# Nanobody interface with a RelE/ParE family toxin

The target was a bacterial type II toxin-antitoxin system RelE/ParE family toxin.

Target sequence: MQWRVAETRKVEKQLRRLPKNIQLIYRGLCDDIEQGGPTPFGWDSRPLKGYEDHYRITLAKKYRVIIHVVSPSIIVVKVAHRKDVYR

Starting nanobody, numbered sequentially: EVQLVESGGGLVQPGGSLRLSCAASGFDVDLYAMAWFRQAPGKEREGVSGITSYGDFTYYADSVKGRFTISSDNAKNTVYLQMNSLRPEDTAVYYCARSSSYRSRGLRPEDWAYWGKGTLVTVSS

Predicted starting complex, target first:
Amino acid sequence: MQWRVAETRKVEKQLRRLPKNIQLIYRGLCDDIEQGGPTPFGWDSRPLKGYEDHYRITLAKKYRVIIHVVSPSIIVVKVAHRKDVYR
Amino acid sequence: EVQLVESGGGLVQPGGSLRLSCAASGFDVDLYAMAWFRQAPGKEREGVSGITSYGDFTYYADSVKGRFTISSDNAKNTVYLQMNSLRPEDTAVYYCARSSSYRSRGLRPEDWAYWGKGTLVTVSS
């Protein structure tokens, strides 16, 4: 099954504000999601409490990626530092 | 220039412990997946343990789960392998490896780009 990652315009803006190294690691995550789905090997991906078909993925310990699974699409709906991700 | 230098190998009795170190230079260990591999005489190089960027995820070959622990110290730019409850079958040259990309990798040697020269671990009475 081939997964496709999509980003909202809000997320594109969020990504540009992140440190460059975090942006690079994020792109690696997206590549692994496209191969392995919403819980790809090597990433700490957990169901988002209170939401169906949503996952929270840890990025470089302090950042979070929120995704919404609409098979075969994975929609990235938020990327932020953990302190800001639920705002 | 990427360099990886392993140390900490030696001779140890069965049941003993050793800690291997992989000192990295030319890159920040936080940014890349890192792994330990080993090669016993007459055998193919096999994966032992891996750690992904920033230590977000660690994983182990079944043969070493519960006995070995991979970790990193970002201040020293070093990756460690703590080996406990050592057995004669753990005898091998142990290698540190770094991935070529920011993606996670498994324990297949062909998926890894940069290698150290290795450190010998001998487990024998």

All structures and binding effects here are model predictions, and experiments might show otherwise.

## CDR1 and the aromatic residues of CDR2

Judged against the starting nanobody, the first working design, D30E was predicted to weaken binding. D30 in CDR1 had no stable contact with the target, and the mutant could not be placed with confidence. Glutamate keeps the charge and adds only a methylene, so the contacts did not explain the loss.

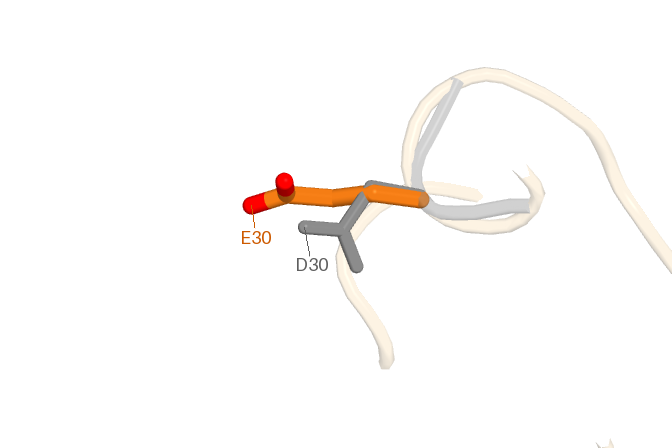
D30E laid onto the earlier pose, with no target residue near enough to draw; close-ups show old side chains in gray, new ones in orange and target residues in blue. Here and below, any dashes link polar atoms that lie close in one sampled model; the discussion ignores those that don't recur across predictions.

Relative to the working design, Y59T probably bound worse in the model. Y59 in CDR2 had rested against target F41, and the mutant had no reliable binding position. Threonine may have been too short to replace that contact between aromatic rings.

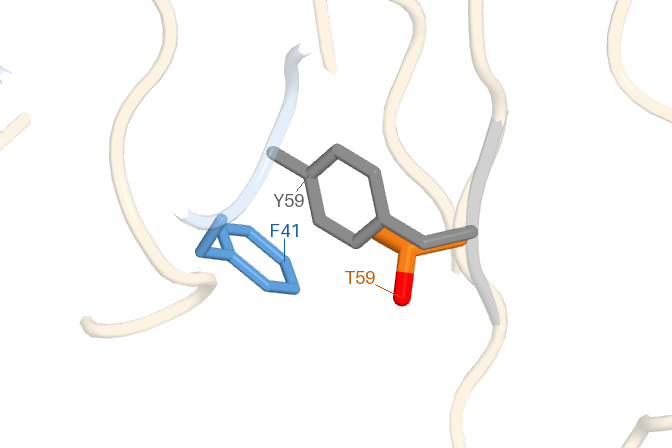
Y59T laid onto the earlier pose, with target F41.

The predicted binding outlook for Y54N was likely negative. Y54 in CDR2 had hydrogen-bonded to target N21, lain against target I25 and A60, and made a backbone hydrogen bond to target K61. The mutant's placement was uncertain. Asparagine can still form hydrogen bonds, but presumably lacked the ring's reach and nonpolar surface.

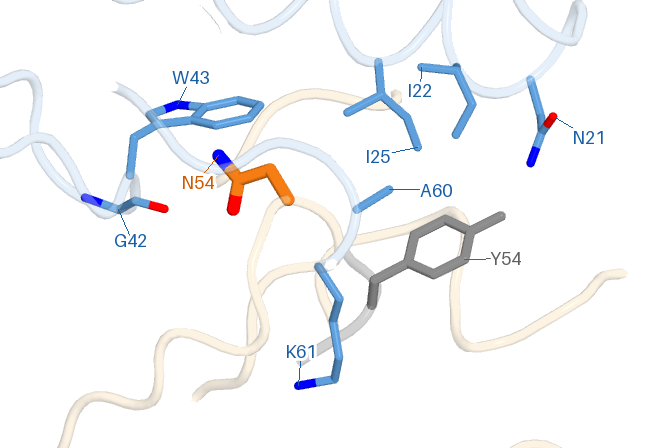
Y54N laid onto the earlier pose, with target residues including N21, I25, A60 and K61.

The Y54W+F57M mutant underperformed the working design in predicted binding and gave no dependable complex. It enlarged the ring at binder position 54, removed its hydroxyl, and put a flexible chain where F57 had covered target F41 and G42. Either CDR2 replacement could have been responsible.

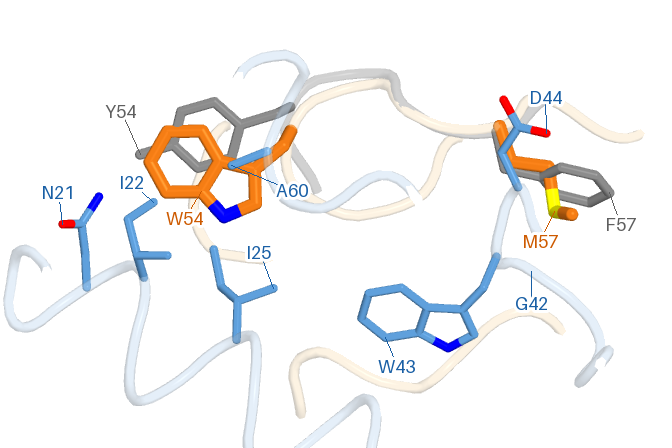
Y54W+F57M laid onto the earlier pose, with target residues including N21, I25, G42 and W43.

## The CDR loops and the target's helical face

Against the working design, Y54W+R103Y+G106S likely lost on computed binding. In CDR3, R103 had lain along target G28, D31 and D32, with a salt bridge to D32 and a hydrogen bond to target Q35, while G106 only grazed target F41. Losing the positive charge was a plausible cost, but the replacements came together and the mutant's pose was unresolved.

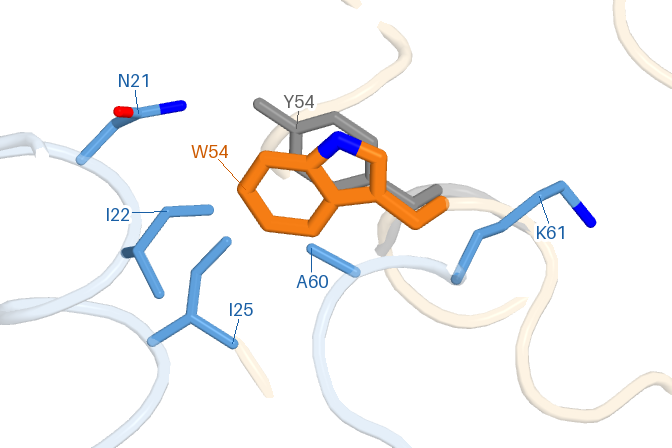
Y54W from the triple mutant laid onto the earlier pose, with target residues including N21, I25 and A60.

Compared with the working design, D30E+G55S+Y102S was predicted to diminish binding. Binder D30 had made no lasting contact, G55 in CDR2 had just brushed target K61, and Y102 in CDR3 had leaned on target L24 and I25. No clear pose emerged. Removing a ring from that hydrophobic patch may have mattered, although this mutant did not isolate it.

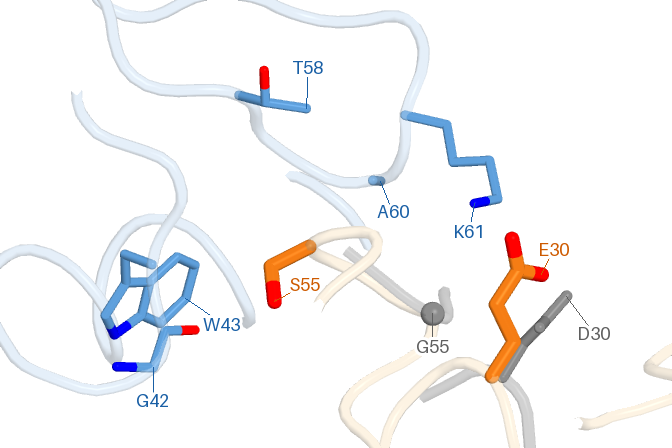
G55S and D30E laid onto the earlier pose, with target residues including W43, T58 and K61.

Relative to the working design, L31D was expected to bind worse. L31 in CDR1 had sat against target N21, and the mutant could not be positioned reliably. Aspartate offers less nonpolar surface and is costly to pull out of water, which may have made it a poor fit against the helix.

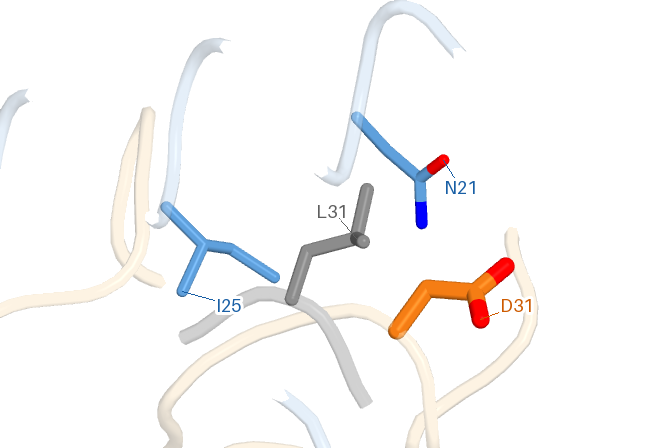
L31D with target N21 and I25.

For R103K, the computed binding outlook was likely negative. Lysine kept the charge that had paired with target D32, yet gave no trustworthy pose. Charge alone thus seemed insufficient: arginine's broad guanidinium group may have been needed to engage target D32 and Q35 together. The starting nanobody remained the working design.

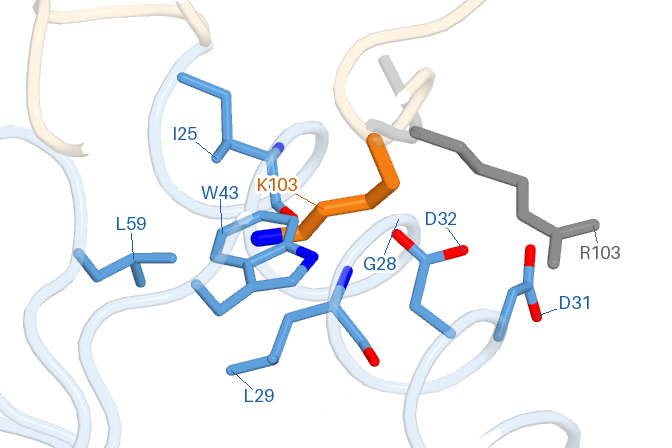
R103K laid onto the earlier pose, with target residues including G28, D31 and D32.

## CDR1 and CDR2 from target N21 to the G42 and K61 loops

The V29I+D30E+G55S mutant far outperformed the working design in predicted binding, and all three replacements were carried forward. In CDR1, I29 made no steady target contact, like the valine before it, but E30 now hydrogen-bonded to target N21 and lay against target I25. In CDR2, S55 nestled against target W43 and hydrogen-bonded to the backbone of target D44 and T58. A small hydroxyl side chain suits such exposed backbone, where glycine has no side chain to offer.

Neighboring contacts shifted too. Binder T52 gained a hydrogen bond to the backbone of target G42. Binder Y54 traded its bond to target N21 and its packing against target A60 for contact with target W43 and a backbone-to-backbone bond with A60. Binder L31 lost contact with target N21.

No single replacement could be credited. D30E and G55S had fared worse alongside Y102S, so their benefit may have depended on I29 shaping CDR1, on keeping Y102 at this stage, or on both.

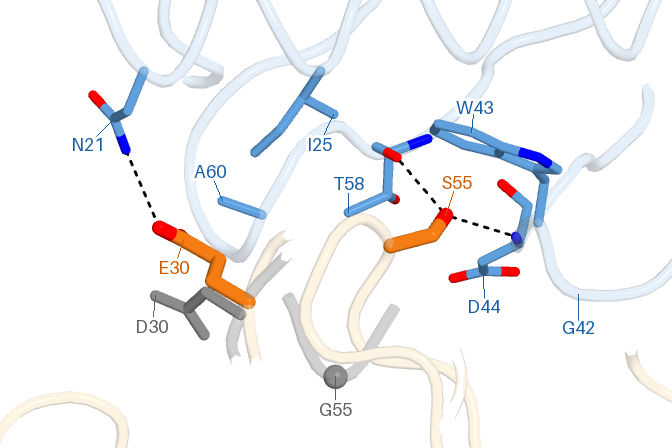
G55S and D30E with the old binder laid onto the new pose, and target residues including N21, I25, W43, D44 and T58.

Against the new working design, T52A likely lost on predicted binding by a wide margin. T52 in CDR2 had fitted against target G42 and hydrogen-bonded to its backbone. The mutant found no convincing pose, plausibly because alanine lacks both the hydroxyl and some of threonine's bulk.

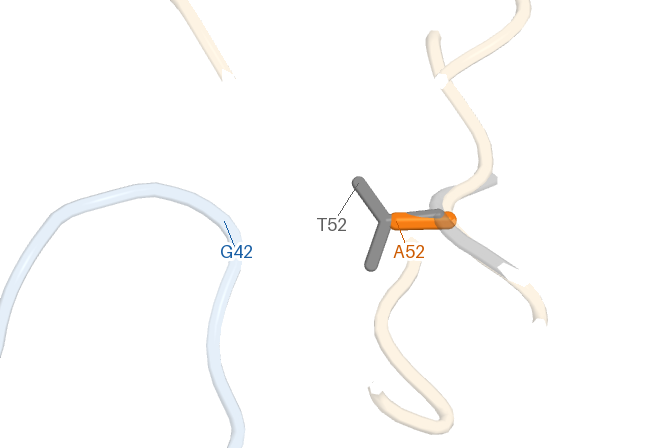
T52A with target G42.

Judged against the working design, D56G greatly diminished modelled binding. D56 in CDR2 had lain beside target K61 and formed a salt bridge with it, whereas the mutant's position was unsettled. Glycine removed the complementary charge and may also have loosened the loop.

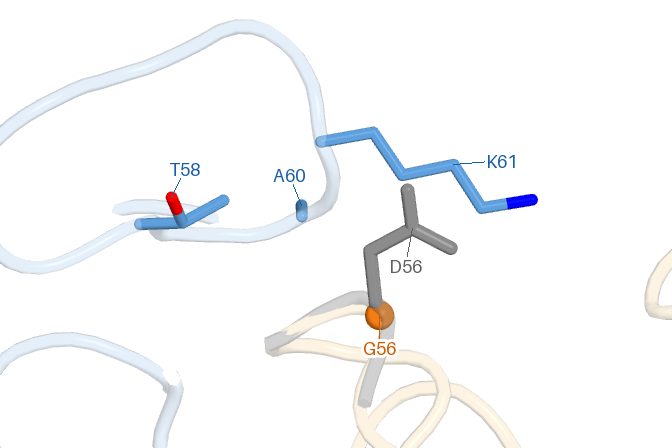
D56G with target T58, A60 and K61.

Relative to the working design, S53G probably bound better in the model, and it was kept. Serine and glycine at this CDR2 position both only skimmed target A60, but binder E30 gained packing against that residue. Removing the side chain may have made room or eased the turn, so the benefit appeared indirect.

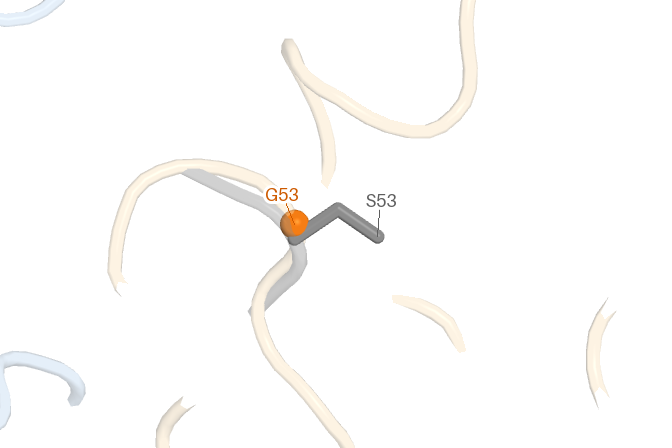
S53G, with no target residue near enough to draw.

The predicted binding outlook for E30L was strongly negative. E30 in CDR1 had hydrogen-bonded to target N21 and touched target A60, and the mutant could not be confidently placed. Leucine can pack but has no side-chain hydrogen-bond acceptor, suggesting that the polar contact mattered in this design.

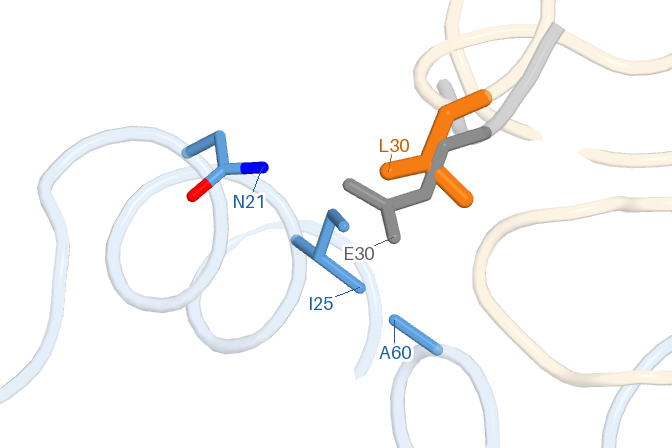
E30L with target N21, I25 and A60.

The T52S+Y59I mutant fell far short of the working design in computed binding, with no reliable complex. In CDR2, T52 had gripped target G42 and Y59 had rested on target F41. Serine kept a hydroxyl but lost a methyl group, while isoleucine was hydrophobic but not aromatic. Either change in shape could have spoiled the fit to this target loop.

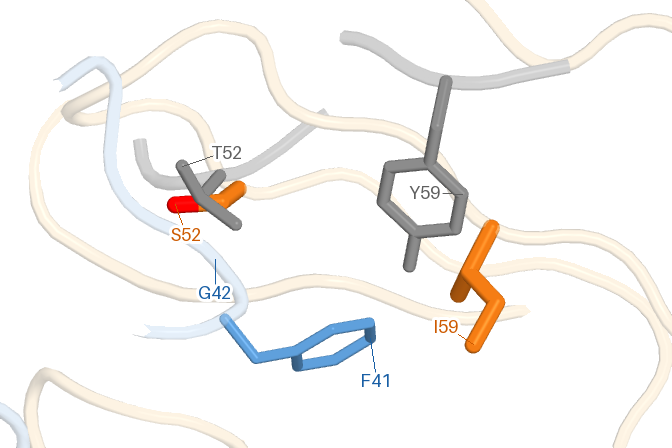
T52S+Y59I with target F41 and G42.

## The interface rim and the target's I25/W43 patch

Against the working design, A33S+Y102S likely won on predicted binding, and both replacements were retained. Neither position 33 in CDR1 nor position 102 in CDR3 held a steady target contact before or after. Binder Y102 had by then lost its original packing against target L24 and I25, which may have made the ring dispensable.

Elsewhere, binder D28 gained a hydrogen bond to target N21, and binder L31 regained contact with the same residue. The loops may have settled differently, but the contacts did not show which replacement was responsible.

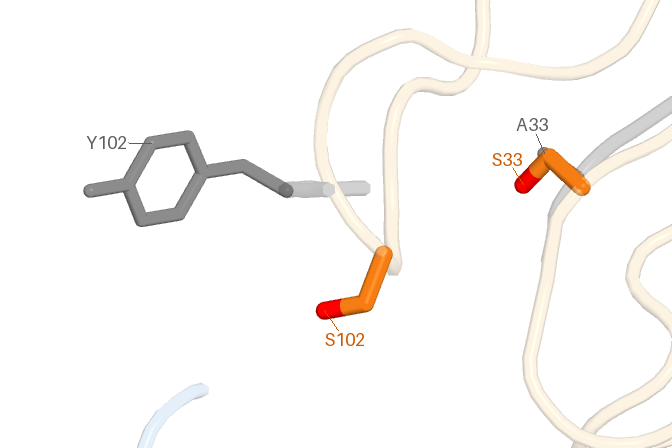
A33S+Y102S, with no target residue near enough to draw.

Judged against this working design, Y54N was predicted to weaken binding greatly. Y54 in CDR2 now lay against target I25 and W43 and shared a backbone-to-backbone hydrogen bond with target A60. The mutant again had no dependable pose. Asparagine could in principle keep the backbone bond, so lost ring packing was the likelier cause.

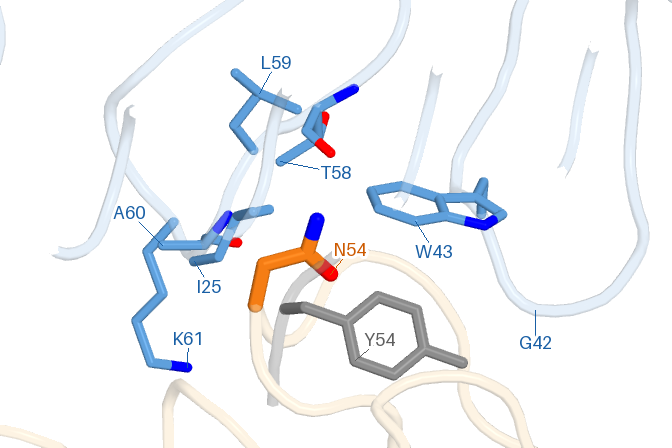
Y54N laid onto the preceding design's pose, with target residues including I25, W43 and A60.

## The whole interface

The best design was V29I+D30E+A33S+S53G+G55S+Y102S. It had a confidently modelled interface and was predicted to bind far better than the starting nanobody.

Final sequence: EVQLVESGGGLVQPGGSLRLSCAASGFDIELYSMAWFRQAPGKEREGVSGITGYSDFTYYADSVKGRFTISSDNAKNTVYLQMNSLRPEDTAVYYCARSSSSRSRGLRPEDWAYWGKGTLVTVSS

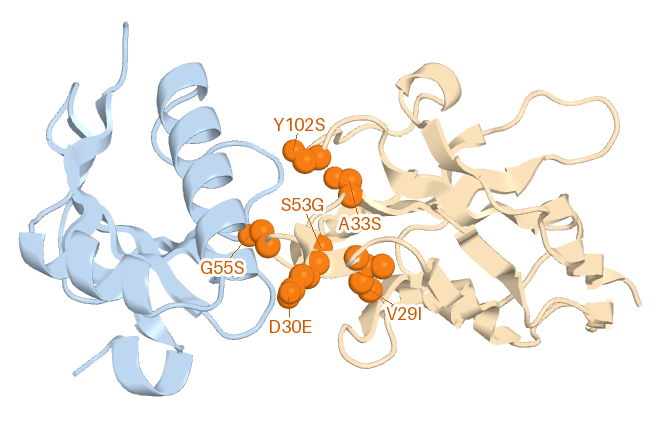
The final complex, with the target in pale blue, the binder in pale orange and side chains that differ from the start as orange spheres.

The predictions favored a CDR2 closely matched to the target's loops. Small hydroxyl side chains bonded to target backbone, T52 at target G42 and S55 at target D44 and T58. Aromatic rings supplied packing, Y54 against target I25 and W43, and F57 across target F41 to W43. Acidic D56 paired with target K61, which also hydrogen-bonded to framework S72, and glycine was preferred to serine at binder position 53.

On the helical face, the predictions favored binder D28 and E30 as hydrogen-bond partners for target N21, with nonpolar L31 alongside. E30 and S55 entered successfully only together with I29. In CDR3, R103 and R105 formed salt bridges with target D32, though R105 was never varied.

The models argued against shrinking binder Y54, stripping the polar groups from E30, T52 or D56, putting an acid at position 31, or swapping R103 even for lysine. They also leaned toward keeping Y59, although it was not among the final contacts. Smaller side chains were favored only where the old residue had little or no contact with the target.